Mutations in a nanobody designed against phosphoribosyl-ATP pyrophosphatase

The target is phosphoribosyl-ATP pyrophosphatase from Methanoregula boonei, an enzyme of histidine biosynthesis. The site is mostly helical, with some loop residues, and combines many charged side chains with a hydrophobic patch.

Target sequence: MTHEGKEPVDLRVIRELWGVICERADCPDENSYTSRLLQDVKGIDKVLEKVGEESTEFILAVKNGVPERTTEEAADLFFHVLVALRAADVDLSGVIRELERRRK

Starting nanobody (VHH) sequence: EVQLVESGGGVVQPGGSLRLSCAASGFTIGHYAMSWVRQAPGKGPEWVSWIDKRGNDIFYADSVKGRFTISRDNSKNTLYLQMNSLRPEDTALYYCATDHGWWNGIDSSSQGTLVTVSS

Predicted structure:
């Protein structure tokens, strides 16, 4: 079996998700979890608590060897990191440029 | 088969109370954040309440704060909504969903349970 039979990873959904997160920050909507999270009375600490929680769940999923759960928890963690970036006023493009800068 | 089945709806007078249940099968509810959502006749869906995987973190819509209480019992694979001090504007079809909140948050289809508040 060759690797050419696999579809390439499509990262457009990450760009789209970042766009939604930014819109929910700029135009809050009570029906949106992202808006509720960003507007919490604890401020950025609420978002950081979620990052910590999802990090632990991801670690447990990996240690337990459950691929479907690992995928779900990785997605949860990634989402909350993006929200934390927005809450800290850090643009995703800056993170991407840092990754690119480290290429050799 | 993944399934969410709501129950506990009915007809109640203003000021009354109802307790809704949402029983999950085919998956472990304790791995997911959950929401209650309602849809009044002729209206779009309105989010009501959200609870995290372990029940340690909860959000409510402003329209229901202080009147509704979301809870979960992960050992029974069941989500609950206690509704007190009901008003005519609470009349709606109520349903539960897994809710990670990233897009527009409804991850499964269900029939819901009807709550009618009228004198």

Both chains are numbered sequentially, with no antibody scheme. All structures and effects on binding come from computation rather than measurement. Each design mutates the best nanobody so far, called the template.

1. W102Y/W103Y replaces two binder tryptophans: W102 lies against target A75, D76 and F79, and W103 against target V13, E16, L17 and V20. The pair is predicted to be harmless but brings no gain, so the template stays. Y102 hydrogen-bonds to D76 and retains F79, while Y103 reaches only L17 and V20. The new bond may offset the reduced packing.

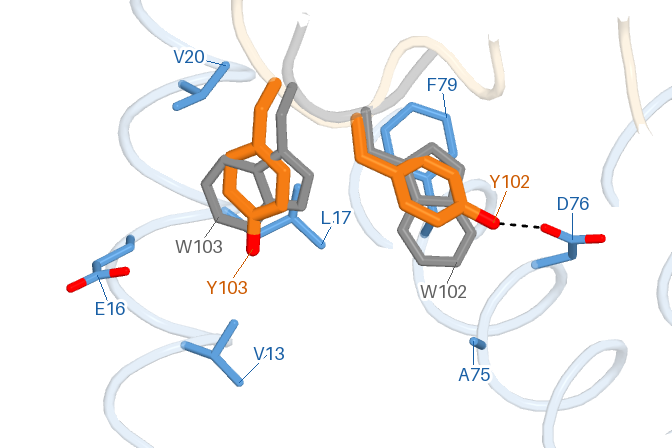
W102Y/W103Y with target V13, E16, L17, V20, A75, D76 and F79, showing old side chains in gray, new ones in orange and target residues in blue. Here and below, any dashes link polar atoms that lie close in one sampled model; only those that persist from model to model count as bonds in the text.

2. D52I/K53N removes two charges: D52 sits near the like-charged target E53, and K53 forms salt bridges with target E54 and E73. The design ranks lower. It cannot be placed reliably on the target, possibly because losing the lysine's bridges outweighs any relief from repulsion.

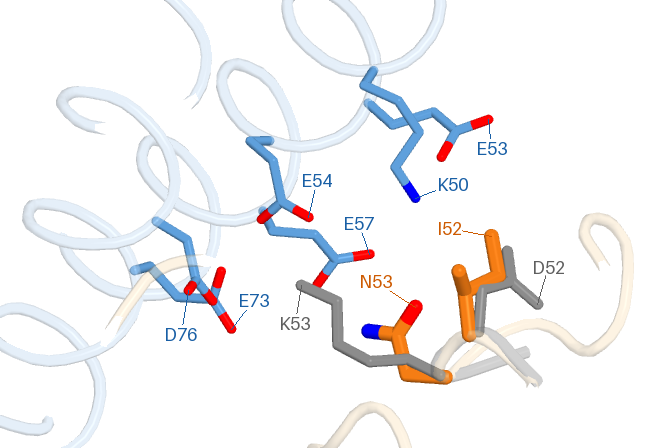
D52I/K53N laid onto the template's pose, near target K50, E53, E54 and E73.

3. K53H/W102N alters the lysine that pairs with target E54 and E73 and the tryptophan covering target A75, D76 and F79. The predicted effect is negative, and the binding geometry is uncertain. Histidine is mostly neutral and asparagine is small, so lost charge pairing, lost packing or both could be responsible.

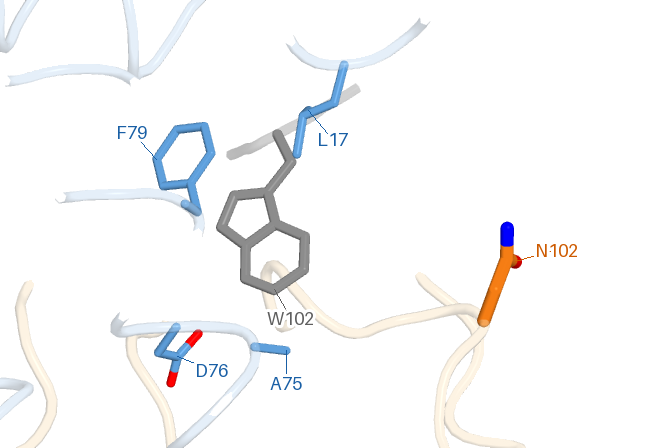
W102N laid onto the template's pose, with target L17, A75, D76 and F79.

4. I58K/N104R adds positive charge at I58, which has no stable target contact, and N104, which grazes target R24. The design ranks about level with the template and is not kept. R104 forms a salt bridge with target E23 but also approaches R24, so attraction and repulsion may cancel.

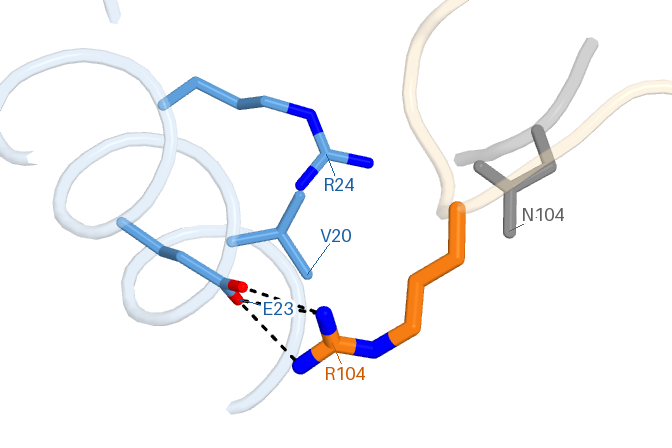
N104R with target V20, E23 and R24.

5. N104E/I106F changes the same asparagine at the edge of target R24, along with I106, which has no regular partner. The pair is predicted to boost binding and becomes the template. F106 rests against target N31, while E104 still only brushes R24. Binder W47 gains a backbone hydrogen bond to N31, and binder F59 extends to target L37 and K46. Added packing and a complementary charge near R24 could each contribute.

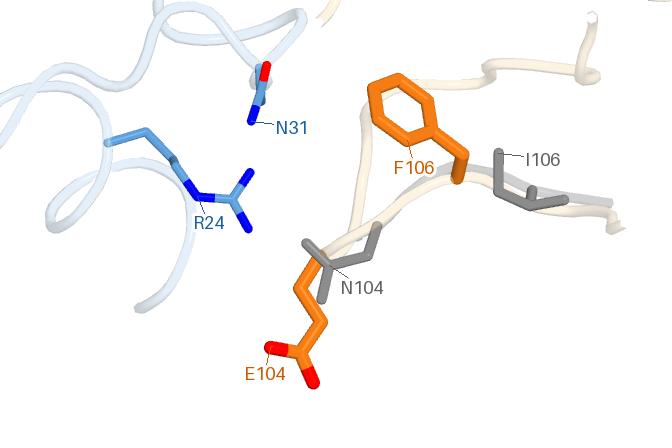
N104E/I106F with target R24 and N31.

6. H31A/S35Y shortens H31, which leans on target R69, and enlarges S35, which lightly contacts target R36. The design ranks far lower, and no dependable pose emerges. Alanine probably gives up the R69 contact, and tyrosine may be too bulky for the serine's space, but the effects cannot be separated.

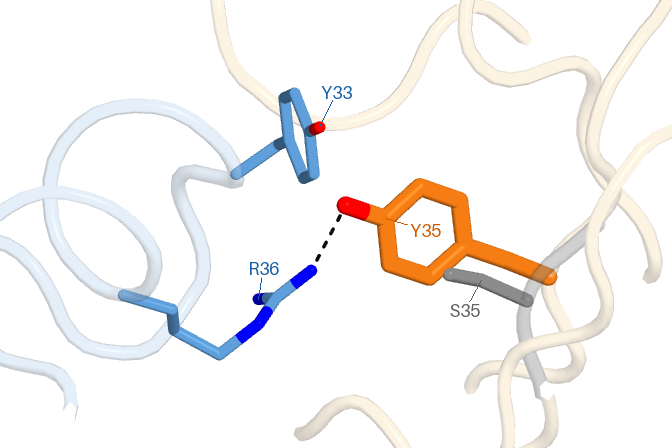
S35Y with target Y33 and R36.

7. H31V/D99S replaces the histidine against target R69 and an aspartate that, in this template, bridges to target R36. The mutations are predicted to destabilize the complex greatly, leaving its arrangement uncertain. Designs 6 and 7 together suggest that H31 matters, although neither changes it alone.

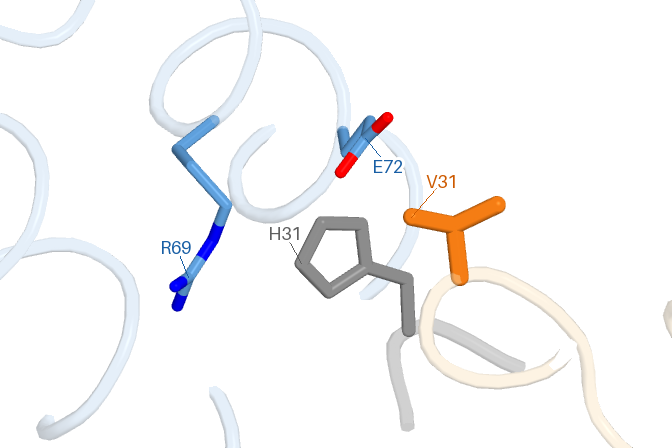
H31V with target R69 and E72.

8. K53Q/F59Y involves K53, now paired with target E54, E73 and D76 but close to target R69, and F59, which contacts target Y33, R36, L37 and K46. The predicted effect is neutral, and the template stands. Q53 hydrogen-bonds to D76. Y59 keeps Y33 and R36 and trades the other contacts for a hydrogen bond to target D40. Binder R54 picks up a salt bridge to E54, which, with the new hydrogen bonds, may compensate for the losses.

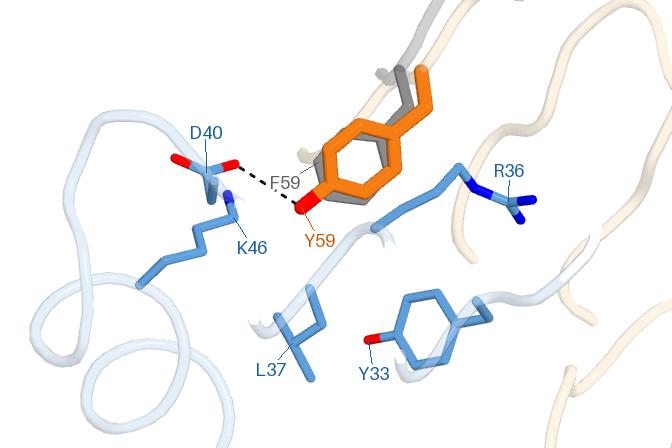
F59Y with target Y33, R36, L37, D40 and K46.

9. W102Q exchanges the ring lying on target A75, D76 and F79 for a flexible amide. This single mutation is predicted to be helpful and is carried forward. Q102 hydrogen-bonds to D76 while fitting against target L17 and F79. That combination probably suits this partly polar, partly hydrophobic spot, since the tyrosine in design 1 bonds to D76 without reaching L17.

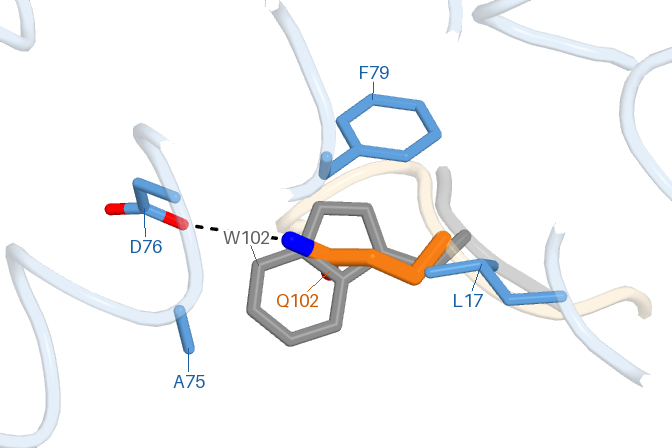
W102Q with target L17, A75, D76 and F79.

10. D57M/E104I makes two acidic residues hydrophobic. In the current template, D57 forms salt bridges with target K46 and K50, and E104 has settled into one with target R24. The predicted effect is strongly negative. No reliable pose is found, plausibly because neither replacement can pair with these basic residues.

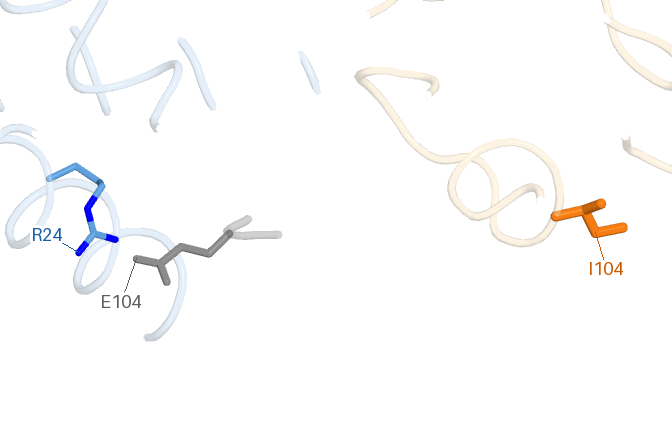
E104I laid onto the template's pose, beside target R24.

11. Y32R/W103I replaces Y32, a hydrogen-bond partner of target E72, and W103, which spans target V13, E16, L17 and V20. The pair is predicted to diminish binding sharply, and the nanobody's placement is unresolved. Isoleucine may be too small to cover that helical face, though the arginine could also be at fault.

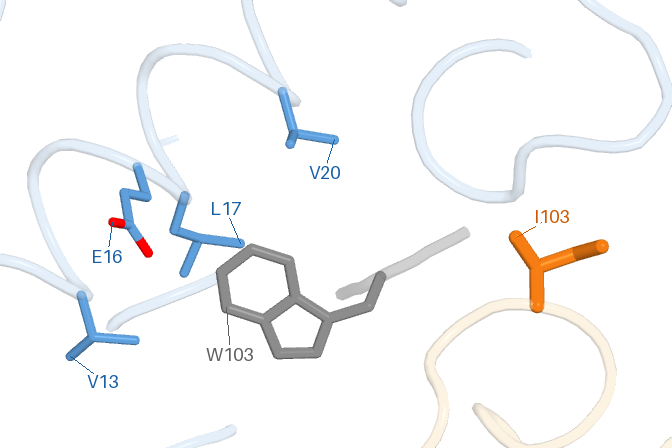
W103I laid onto the template's pose, with target V13, E16, L17 and V20.

12. Y32K/Q102V changes two hydrogen-bond donors: Y32 bonds to target E72, and Q102 to target D76 while touching target L17 and F79. This design ranks lower. K32 forms a salt bridge with E72, and V102 keeps the hydrophobic contacts but cannot bond to D76. Losing that bond is a plausible cause, although the lysine's own effect is unknown.

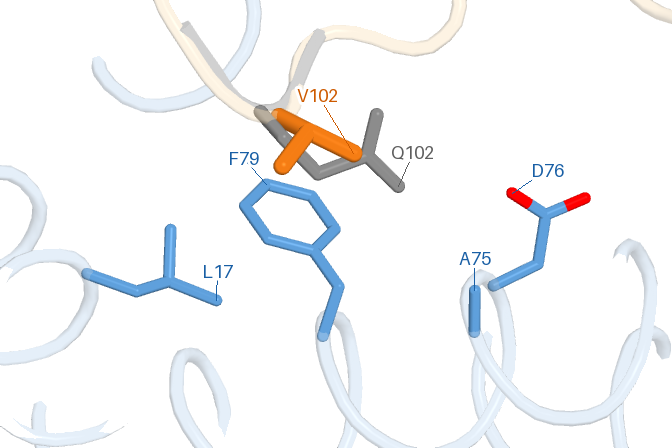
Q102V with target L17, A75, D76 and F79.

13. N56D/G105N alters two residues with no consistent target contact. The pair is predicted to stabilize the complex and joins the template. Neither new side chain engages the target steadily, so direct contacts do not explain the gain. Binder E104 now touches and hydrogen-bonds to target S32, perhaps because replacing the adjacent glycine reshapes the loop. Binder E46 also comes near the like-charged target E30.

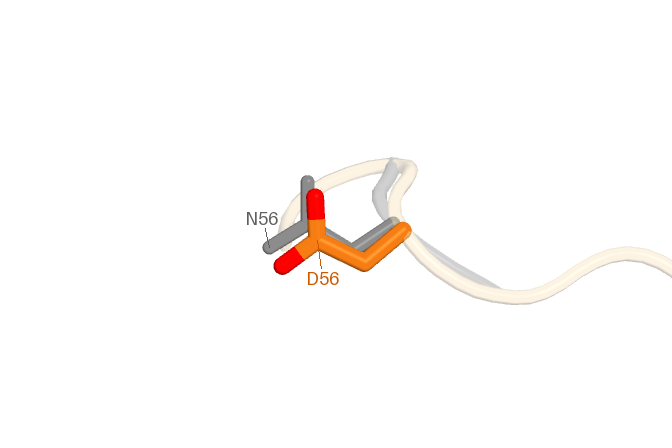
N56D, with no target residue near enough to be drawn.

14. R54H/F59L substitutes the arginine that bridges to target E57 and the phenylalanine set among target Y33, R36, L37 and K46. The combination is predicted to be very harmful. H54 makes a hydrogen bond to E57 in place of the salt bridge, and L59 touches only R36. Weaker charge pairing and thinner packing may both contribute.

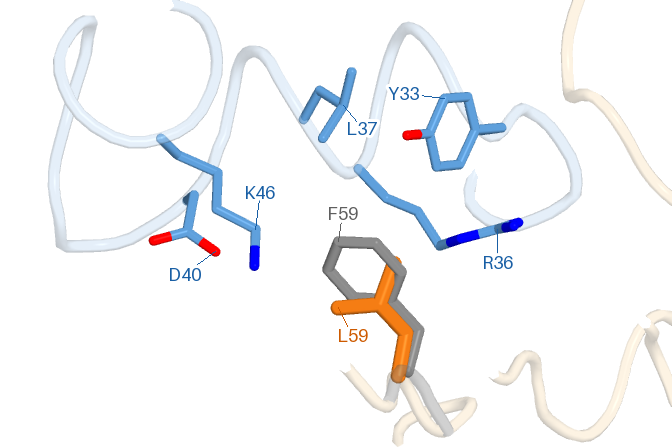
F59L with target Y33, R36, L37, D40 and K46.

15. F59R changes only the ring that contacts target Y33, R36, L37 and K46. The design ranks far below the template. R59 gains a salt bridge to target D40, but loses the packing and brings positive charge near K46. Since tyrosine is tolerated in design 8, this position appears to need an aromatic ring.

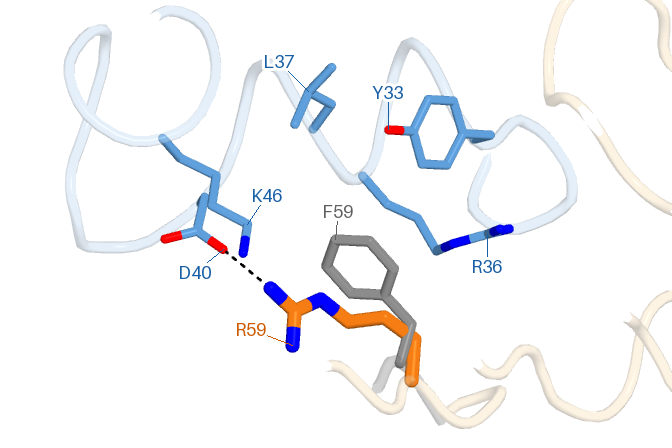
F59R with target Y33, R36, L37, D40 and K46.

16. Y32A/D52S trims Y32, which touches and hydrogen-bonds to target E72, and D52, which pairs with target K50 while lying near target E53. Predicted binding is essentially unchanged, and the template is retained. A32 loses E72, and S52 only skims K50. The tyrosine's contact seems dispensable, and the aspartate's attraction and repulsion may roughly balance.

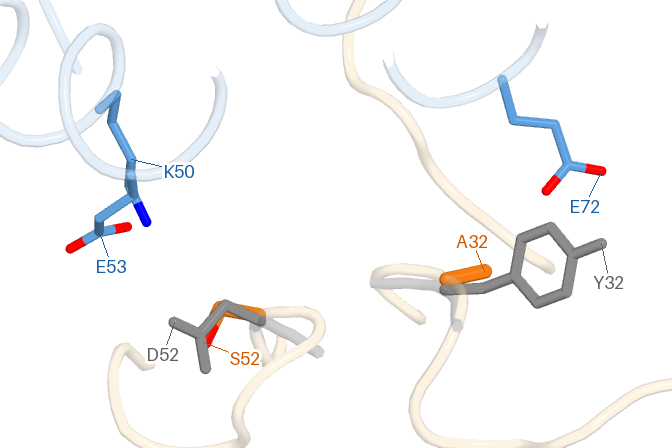
Y32A/D52S with target K50, E53 and E72.

17. H100T/E104Y replaces H100, in marginal contact with target D76 and F79, and E104, which bridges to target R24 and hydrogen-bonds to target S32. The mutations are predicted to diminish binding. T100 grazes target Y33 and F79, and Y104 lies against target N31 instead of R24 and S32. Loss of the glutamate's polar contacts is the likelier cause, even though binder D99 gains a salt bridge to target R36.

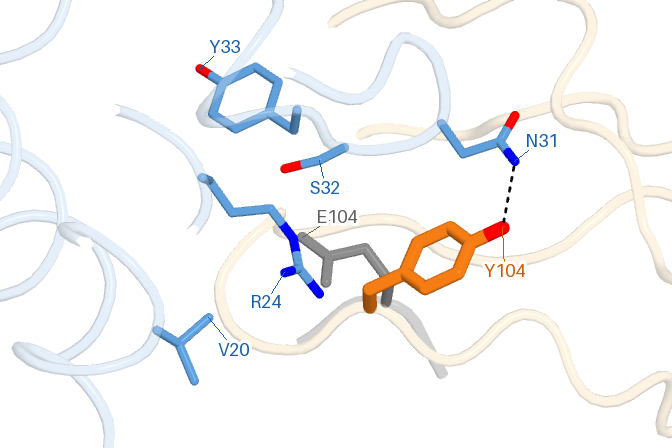
E104Y with target V20, R24, N31, S32 and Y33.

The best nanobody overall is design 13, which carries N56D/W102Q/N104E/G105N/I106F. It ranks far higher than the starting sequence, and its interface is predicted with moderate confidence.

Final sequence: EVQLVESGGGVVQPGGSLRLSCAASGFTIGHYAMSWVRQAPGKGPEWVSWIDKRGDDIFYADSVKGRFTISRDNSKNTLYLQMNSLRPEDTALYYCATDHGQWENFDSSSQGTLVTVSS

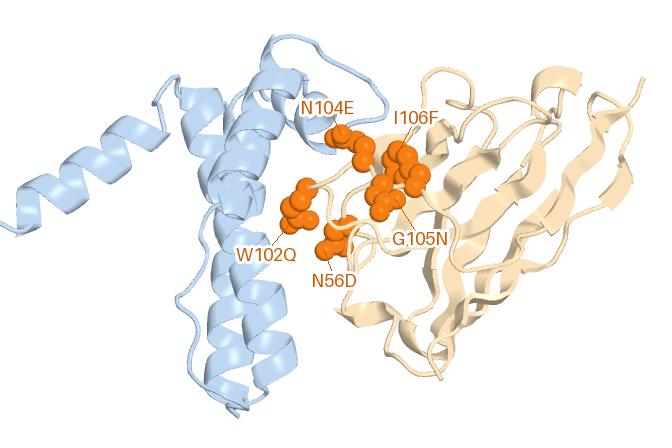
The final complex, with the target in pale blue, the binder in pale orange and side chains that differ from the start as orange spheres.

The predictions favor a binder that combines aromatic packing with charges matched to each part of the site. The clearest preferences are an aromatic ring at binder position 59, against target Y33 and R36, and glutamine at 102, which bonds to target D76 while touching target L17 and F79. A large aromatic residue at 103 appears to suit the helical face around target L17 and V20. Binder W47 and W50 add packing near target N31 and Y33, though neither is varied.

Evidence from paired mutations is less direct. It favors acidic binder residues at 57 and 104, facing target K46, K50 and R24, arginine at 54 opposite target E57, and histidine at 31 against target R69. Position 53 accepts lysine or, alongside Y59, glutamine, while Y32 and D52 can be trimmed together at little predicted cost. The changes to avoid are a nonaromatic residue at 59, even one that adds a salt bridge, and probably a small side chain at 103 or hydrophobic replacements for the acids at 57 and 104.